User: A phenylalanine sits on the strand where a minibinder meets my target, a Fur family transcriptional regulator from Slackia.

Target sequence: MRPDTRQTVQRSLVLEAVRASNDHPTAIDVFETVRGKHPSISRATVYRNLNVLADAGRIQRISVPDAADRFDWRLDAHGHGICVRCGKVVDVELNDGISIPSLVRGDAPMDIDSFTVVFSGICDECRGQESNSL

Starting binder: MRPIKVYITLRYRNVETIDDNAVMRSFAEDFEKNGFIVLEAKPKGVKLTTLDDPEKRTFVEVTIDFVIAPKQ

The two are predicted to dock like this:
């Protein structure tokens, strides 16, 4: 198998692993999913393909300081929330006055390729666990 | 109420530079119009990225960090 064909197959497996998730997988989550179908794949190969896919705009990278990156197959305008207690990442709809494309100043180019907005907080599950302690 | 940290990254095509302070001010104004006080705002820089593809497509990334809180 030519190196170019092997890389294309490996990249497709990584992309499908991200797309199949109902969660926001980390790179390790993606690696475990791909390894289930291709046991010989290296972690470095999966991480490289995640970076290539994110840089090309095929998936979105969700980055915050001091946390593992997450990946999202959705490319439409939306935000994310991250729980500072458990690390859960959820989708957040950017409604009612926060419209990323509308915040581009008139002297800026109109060609926004993508954006990422991440809010920190405490998810309802973690808040509920604090309220229910005896 | 606990302050909210907000991490914003925008990616622009077909440009060589972006005024990240102007982008930061626009977001701050929008947060304030929507019932938040901007406690901190920090542009993290402007990064030029060239894709490793045959067209050598380029992007400018602007990253801004905020700390906001709801108004009373």
């Amino acid at each position: 198998m030519r190196p170019d064909t092997r890389q294309t197959v490996q990249r497709s497996l990584v992309l499908e692993a991200v797309r199949a998730s109902n969660d926001h997988p980390t790179a390790i989550d993606v690696f475990e999913t791909v390894r289930g179908k291709h046991p010989s794949i290296s972690r470095a190969t999966v991480y490289r393909n995640l970076n290539v896919l994110a840089d090309a705009g095929r998936i979105q990278r969700i980055s915050v300081p001091d946390a593992a990156d997450r990946f999202d197959w959705r490319l439409d305008a939306h935000g994310h929330g991250i729980c500072v207690r458990c690390g859960k990442v959820v989708d957040v709809e950017l409604n009612d006055g926060i419209s990323i494309p509308s915040l581009v100043r008139g002297d800026a180019p109109m060609d926004i390729d993508s954006f990422t907005v991440v809010f920190s907080g405490i998810c309802d599950e973690c808040r509920g666990q604090e309220s229910n302690s005896l | 109420m606990r302050p909210i940290k907000v991490y914003i990254t925008l990616r622009y095509r077909n440009v060589e530079t972006i005024d990240d302070n102007a982008v930061m001010r626009s977001f701050a104004e929008d947060f304030e119009k929507n019932g938040f006080i901007v406690l901190e705002a920090k542009p993290k820089g402007v990064k030029l990225t060239t894709l490793d593809d045959p067209e050598k497509r380029t992007f400018v990334e602007v990253t801004i960090d905020f700390v906001i809180a709801p108004k009373q």

How do they fit together?

Advisor: That phenylalanine is the target's F119, which touches binder I4 and V6. The binder's first strand pairs with the target's backbone from D111 to S120, while its helix rests F27 and F31 against target I100 and I98. Every structure and outcome here is computed by a predictive model, with nothing measured in a lab.

User: What does R2V/S26D do to the binder?

Advisor: Predicted affinity is about the same, so neither substitution is kept. In the opening loop, V2 gives up the arginine's contact with target I122 and its unfavorable closeness to target R85. On the helix, D26 forms a salt bridge with target R105, where serine has no lasting partner. The effects may cancel, or each may be small.

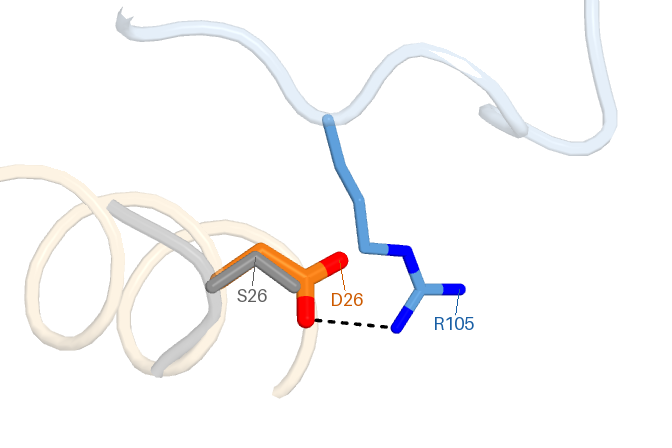
Binder S26D beside target R105, with the old binder laid onto the new pose, the old side chain gray, the new one orange and the target blue. Throughout, dashed lines are the polar contacts of just the one model drawn; the description keeps to bonds found in a majority of the models.

User: And R11N/A22K?

Advisor: This mutant has lower predicted affinity and no reliable placement on the target. Binder R11, on the first strand, hydrogen bonds to the backbone of target A54 and D55, which asparagine may be too short to reach. A22 on the helix has no regular target contact, but the pair cannot be separated.

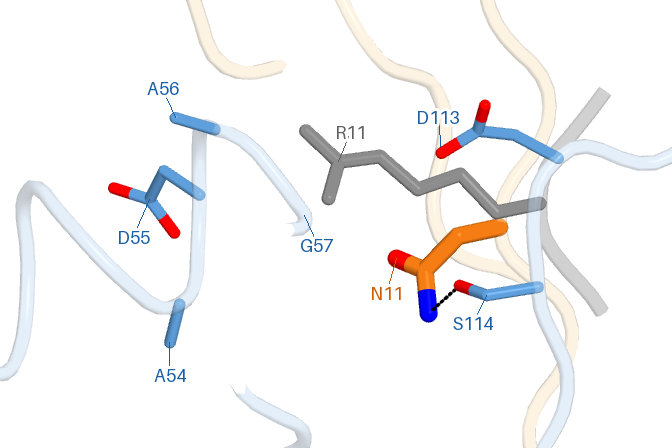
Binder R11N with target A54, D55, D113 and S114.

User: What about F59D?

Advisor: Predicted affinity is lower. F59, on the binder's third strand, lies against target D113. An aspartate could repel that carboxylate, though the mutant's pose is too uncertain to confirm it.

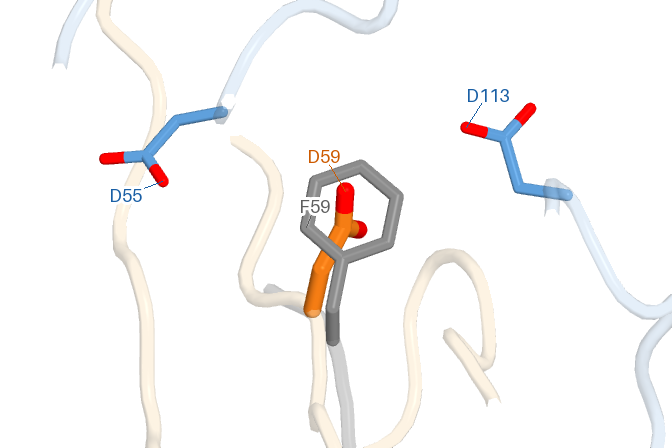
Binder F59D with target D55 and D113.

User: How does F27Y fare?

Advisor: It lowers predicted affinity, leaving the start as the best design so far. The helix residue F27 contacts target I100, and tyrosine may push a polar hydroxyl into that greasy patch. There is no dependable model of the mutant's contacts to check this against.

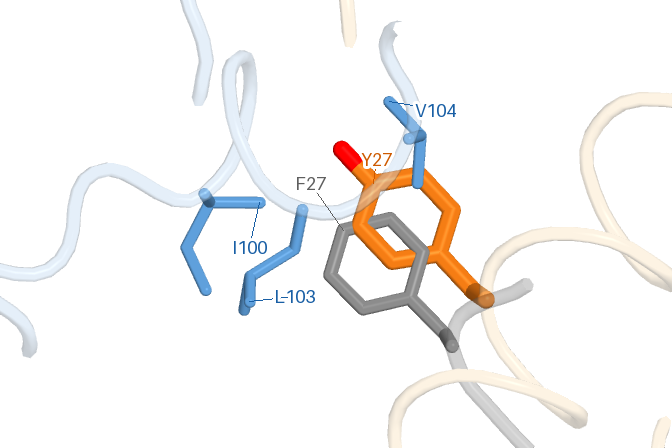
Binder F27Y with target I100, L103 and V104.

User: What happens with Y7R?

Advisor: Predicted affinity is higher, and this mutant becomes the best design so far. On the first strand, tyrosine lies across target V64, P65 and V118. Arginine retains the P65 contact and the backbone pairing with V118, and adds a hydrogen bond to target S63, plausibly the source of the gain. Elsewhere, binder L10 reaches target I112 and binder R13 forms a salt bridge with target D111, while binder K5 loses a hydrogen bond to target S120.

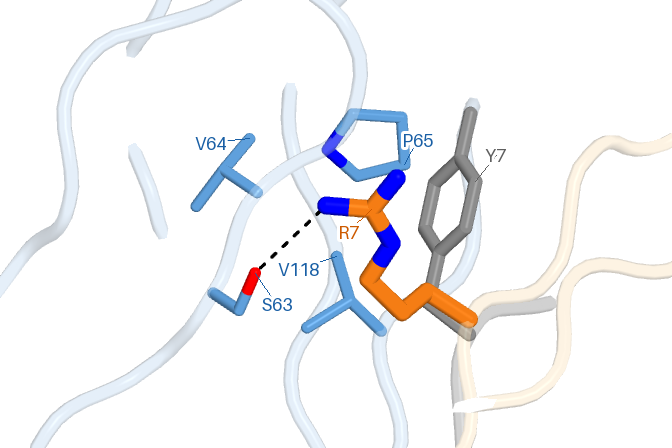
Binder Y7R with target S63, V64, P65 and V118.

User: With R7 in place, what does F59K do?

Advisor: The result is lower predicted affinity. Lysine forms a salt bridge with target D113 and a hydrogen bond to the backbone of target D55. However, binder R11 loses its own salt bridge and packing with D113, and binder L10 leaves target I112. Since both charges fare worse at position 59, the phenylalanine's uncharged bulk may be what suits it.

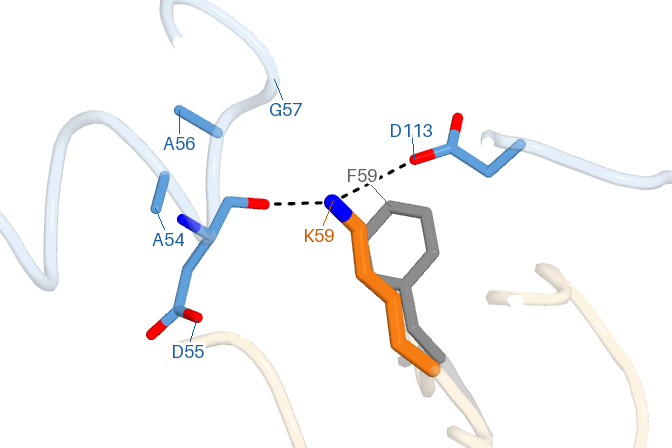
Binder F59K with target A54, D55, A56, G57 and D113.

User: And D30G?

Advisor: Predicted affinity rises, so G30 joins R7 in the best design so far. The helix aspartate presses against target L103, which glycine only grazes. Removing a charge from beside a hydrophobic side chain probably outweighs glycine's usual cost to a helix. Binder R13 also gains packing against target D113.

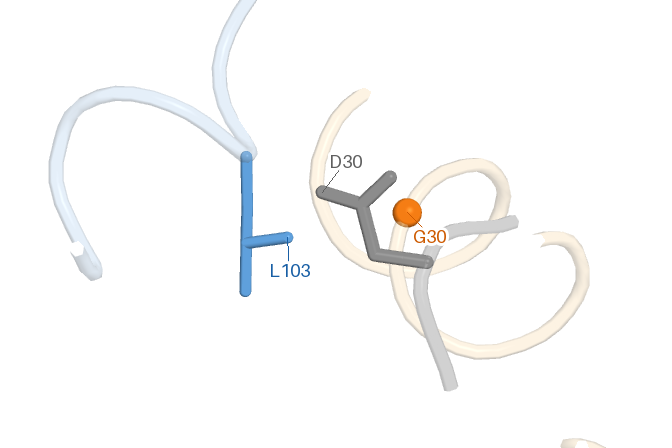
Binder D30G beside target L103.

User: What does T9N change?

Advisor: It gives lower predicted affinity. Both residues make the same backbone pairing with target T116, so the contacts do not explain the drop. Threonine generally suits a strand better than asparagine, which may matter here.

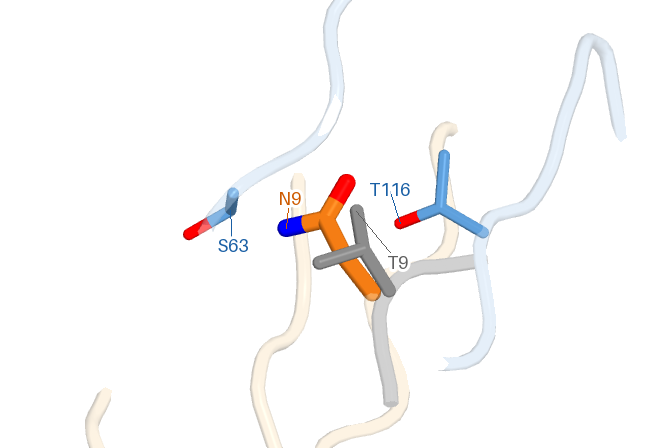
Binder T9N with target S63 and T116.

User: How about R7I?

Advisor: Predicted affinity is far lower, and the binder's position becomes uncertain. Isoleucine suits strands, but its side chain cannot replace arginine's hydrogen bond to target S63, a possible reason for the loss.

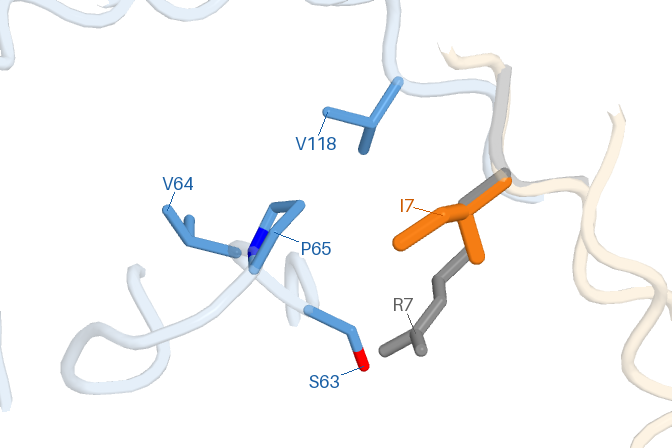
Binder R7I with target S63, V64, P65 and V118.

User: And R7W?

Advisor: This substitution lowers predicted affinity, so R7 stays. Tryptophan preserves the backbone pairing and spreads over target P65, I82, V118 and S120, while binder I4 gains contact with target F119. The added packing apparently does not make up for leaving target S63.

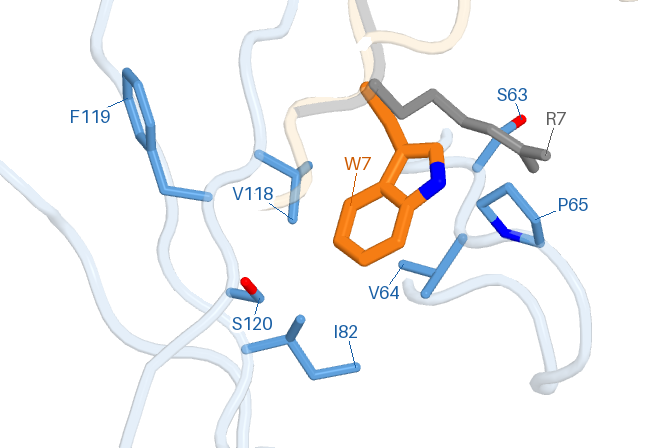
Binder R7W with target S63, P65, I82, V118 and S120.

User: What is the effect of K47R?

Advisor: Predicted affinity is higher, and R47 is carried forward with R7 and G30. On the binder's second strand, both lysine and arginine sit near the like charge of target R61, but arginine also forms a salt bridge with target D55. That attraction likely explains the gain, even though binder V15 loses contact with target M110.

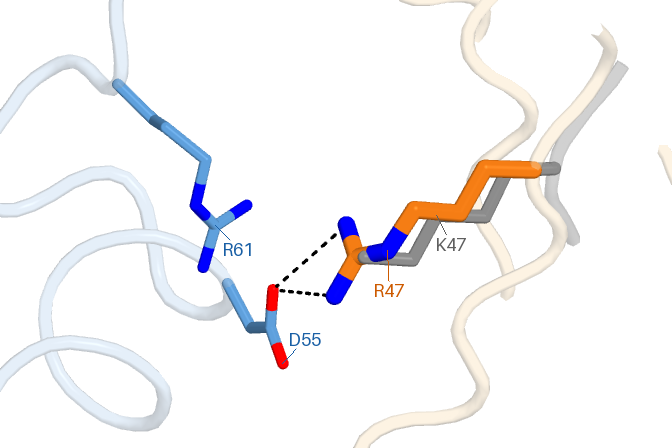
Binder K47R with target D55 and R61.

User: How does R7V compare with that design?

Advisor: Its predicted affinity is much lower. Valine still touches target S63 and P65 and pairs with the backbone of target V118, but makes no hydrogen bond to S63. Binder K5 picks up contacts, including a salt bridge with target D66, without making up the difference. Merely touching S63 seems insufficient.

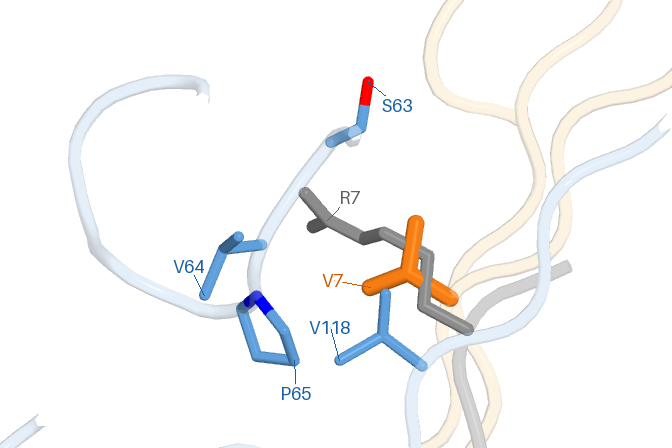
Binder R7V with target S63, V64, P65 and V118.

User: What about R7D?

Advisor: Predicted affinity falls sharply. Aspartate keeps only the backbone pairing with target V118, losing target S63 and P65, and binder R13 stops packing against target D111. This suggests that position 7 needs length and a hydrogen bond donor, beyond simple polarity.

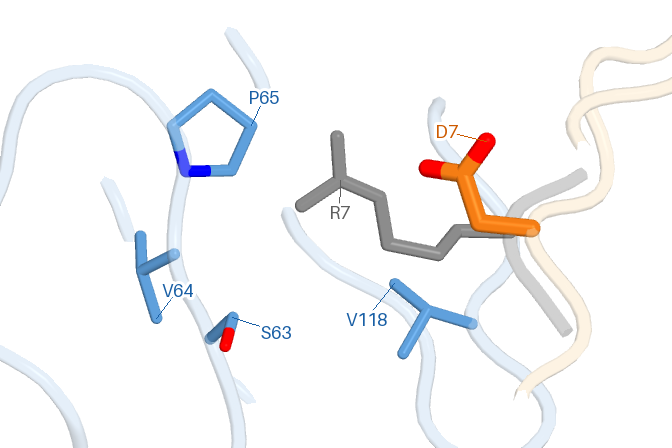
Binder R7D with target S63, V64, P65 and V118.

User: And R7W, now that the binder carries R47?

Advisor: Here predicted affinity is far lower than for the best design so far. Tryptophan again leaves target S63 and lies against target P65, I82 and V118. Binder R47 also loses its salt bridge with target D55, which may add to the cost.

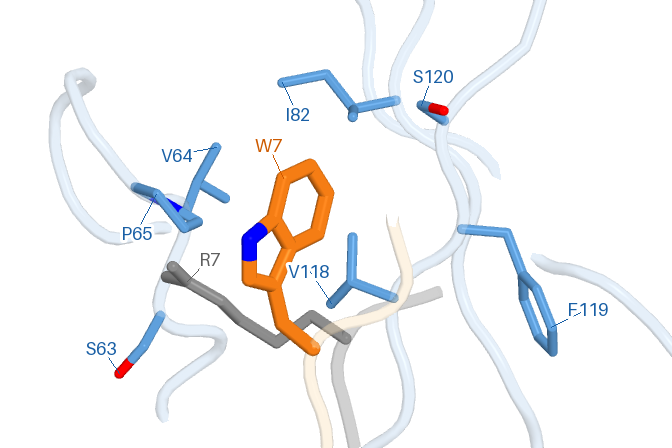
Binder R7W with target S63, P65, I82, V118 and F119.

User: What does F27L/L51K do?

Advisor: The pair gives higher predicted affinity, and both substitutions enter the best design so far. On the helix, L27 keeps target L103 and V104 but releases target I100, which binder I8 now touches. In the loop, K51 gives up leucine's contact with target D55.

Binder R11 shifts its salt bridge from target D113 to D55 and loses its hydrogen bond to that residue's backbone. Binder D53 gains a salt bridge with the target's own R11, and binder F59 leaves target D113. Repacking or better charge pairing could be responsible, and neither substitution can be credited alone.

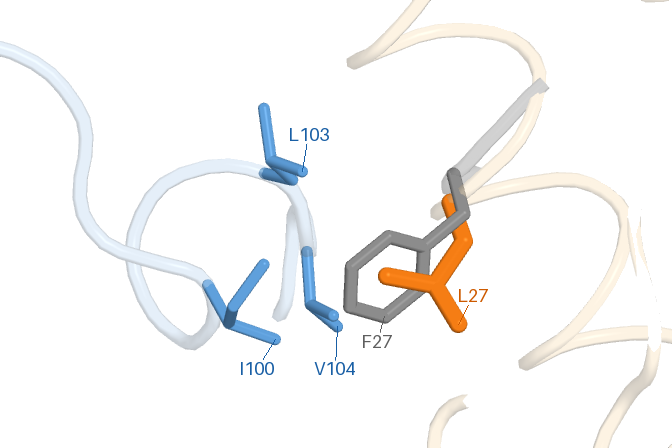
Binder F27L with target I100, L103 and V104.

User: How does R57T fare?

Advisor: Predicted affinity is lower. From a binder loop, R57 hydrogen bonds to the backbone of target D55 and A56, rests against A56 and forms a salt bridge with target D113. Threonine holds none of these, probably because it lacks the reach and charge to anchor the loop. Binder R11 switches its salt bridge back from target D55 to D113.

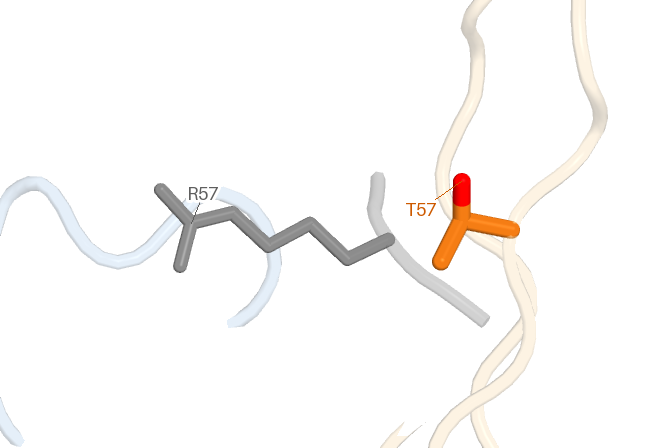
Binder R57T, with the old binder laid onto the new pose and no target residue near enough to draw.

User: And R11Y/Y12P?

Advisor: This mutant's predicted affinity is far lower. On the first strand, Y11 keeps the backbone pairing with target D113 and S114 but loses arginine's salt bridge with target D55 and hydrogen bond to target A54. P12 touches target M110, whereas Y12 rests on target I112. Proline also lacks a backbone NH and tends to distort strands, so either substitution could be costly.

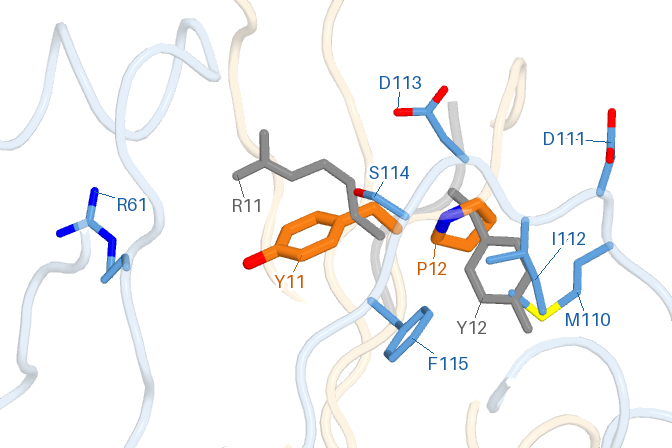
Binder R11Y/Y12P with target M110, I112, D113 and S114.

User: Which design is best overall?

Advisor: The Y7R/F27L/D30G/K47R/L51K mutant, whose interface is confidently modelled and whose predicted affinity is far higher than the start's.

Its sequence: MRPIKVRITLRYRNVETIDDNAVMRSLAEGFEKNGFIVLEAKPKGVRLTTKDDPEKRTFVEVTIDFVIAPKQ

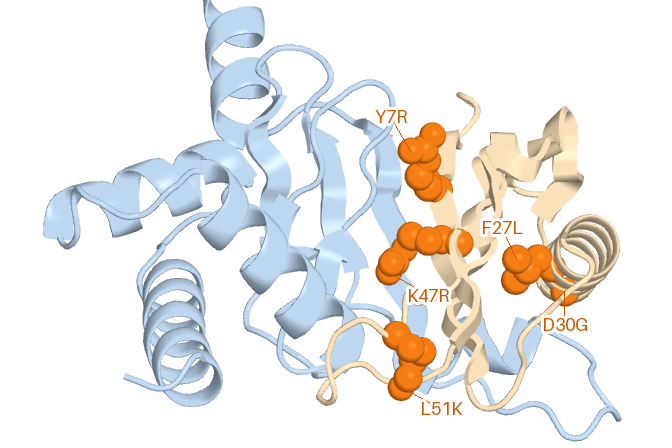
The whole final complex, with the target pale blue, the binder pale orange and the side chains that differ from the start as orange spheres.

User: What does this target want from a binder?

Advisor: The predictions favor a binder strand, residues 5 to 13, paired with the target's backbone from S120 to D111. Along it, the hydrophobic or aromatic V6, I8, L10 and Y12 cover target F119, V117, I100 and I112. Position 9 prefers threonine to asparagine. The clearest preference is for arginine at position 7, the only residue tried there that is seen to hydrogen bond to target S63.

On the binder's helix, they favor nonpolar side chains at 27 and 31 against the patch around target L103 and V104, and glycine over aspartate at 30. Around the acidic target residues D55 and D113, they favor binder arginines at 11, 13, 47 and 57, with the most direct evidence for 47 and 57. The binder's acidic D53 and E55 complement the target's R11 and R58.

They argue against aromatic, branched or acidic replacements at binder position 7, tyrosine at 27, threonine at 57, and aspartate or lysine in place of F59. Replacing binder R11 or putting proline in the pairing strand also looks unfavorable, though that evidence comes only from paired substitutions.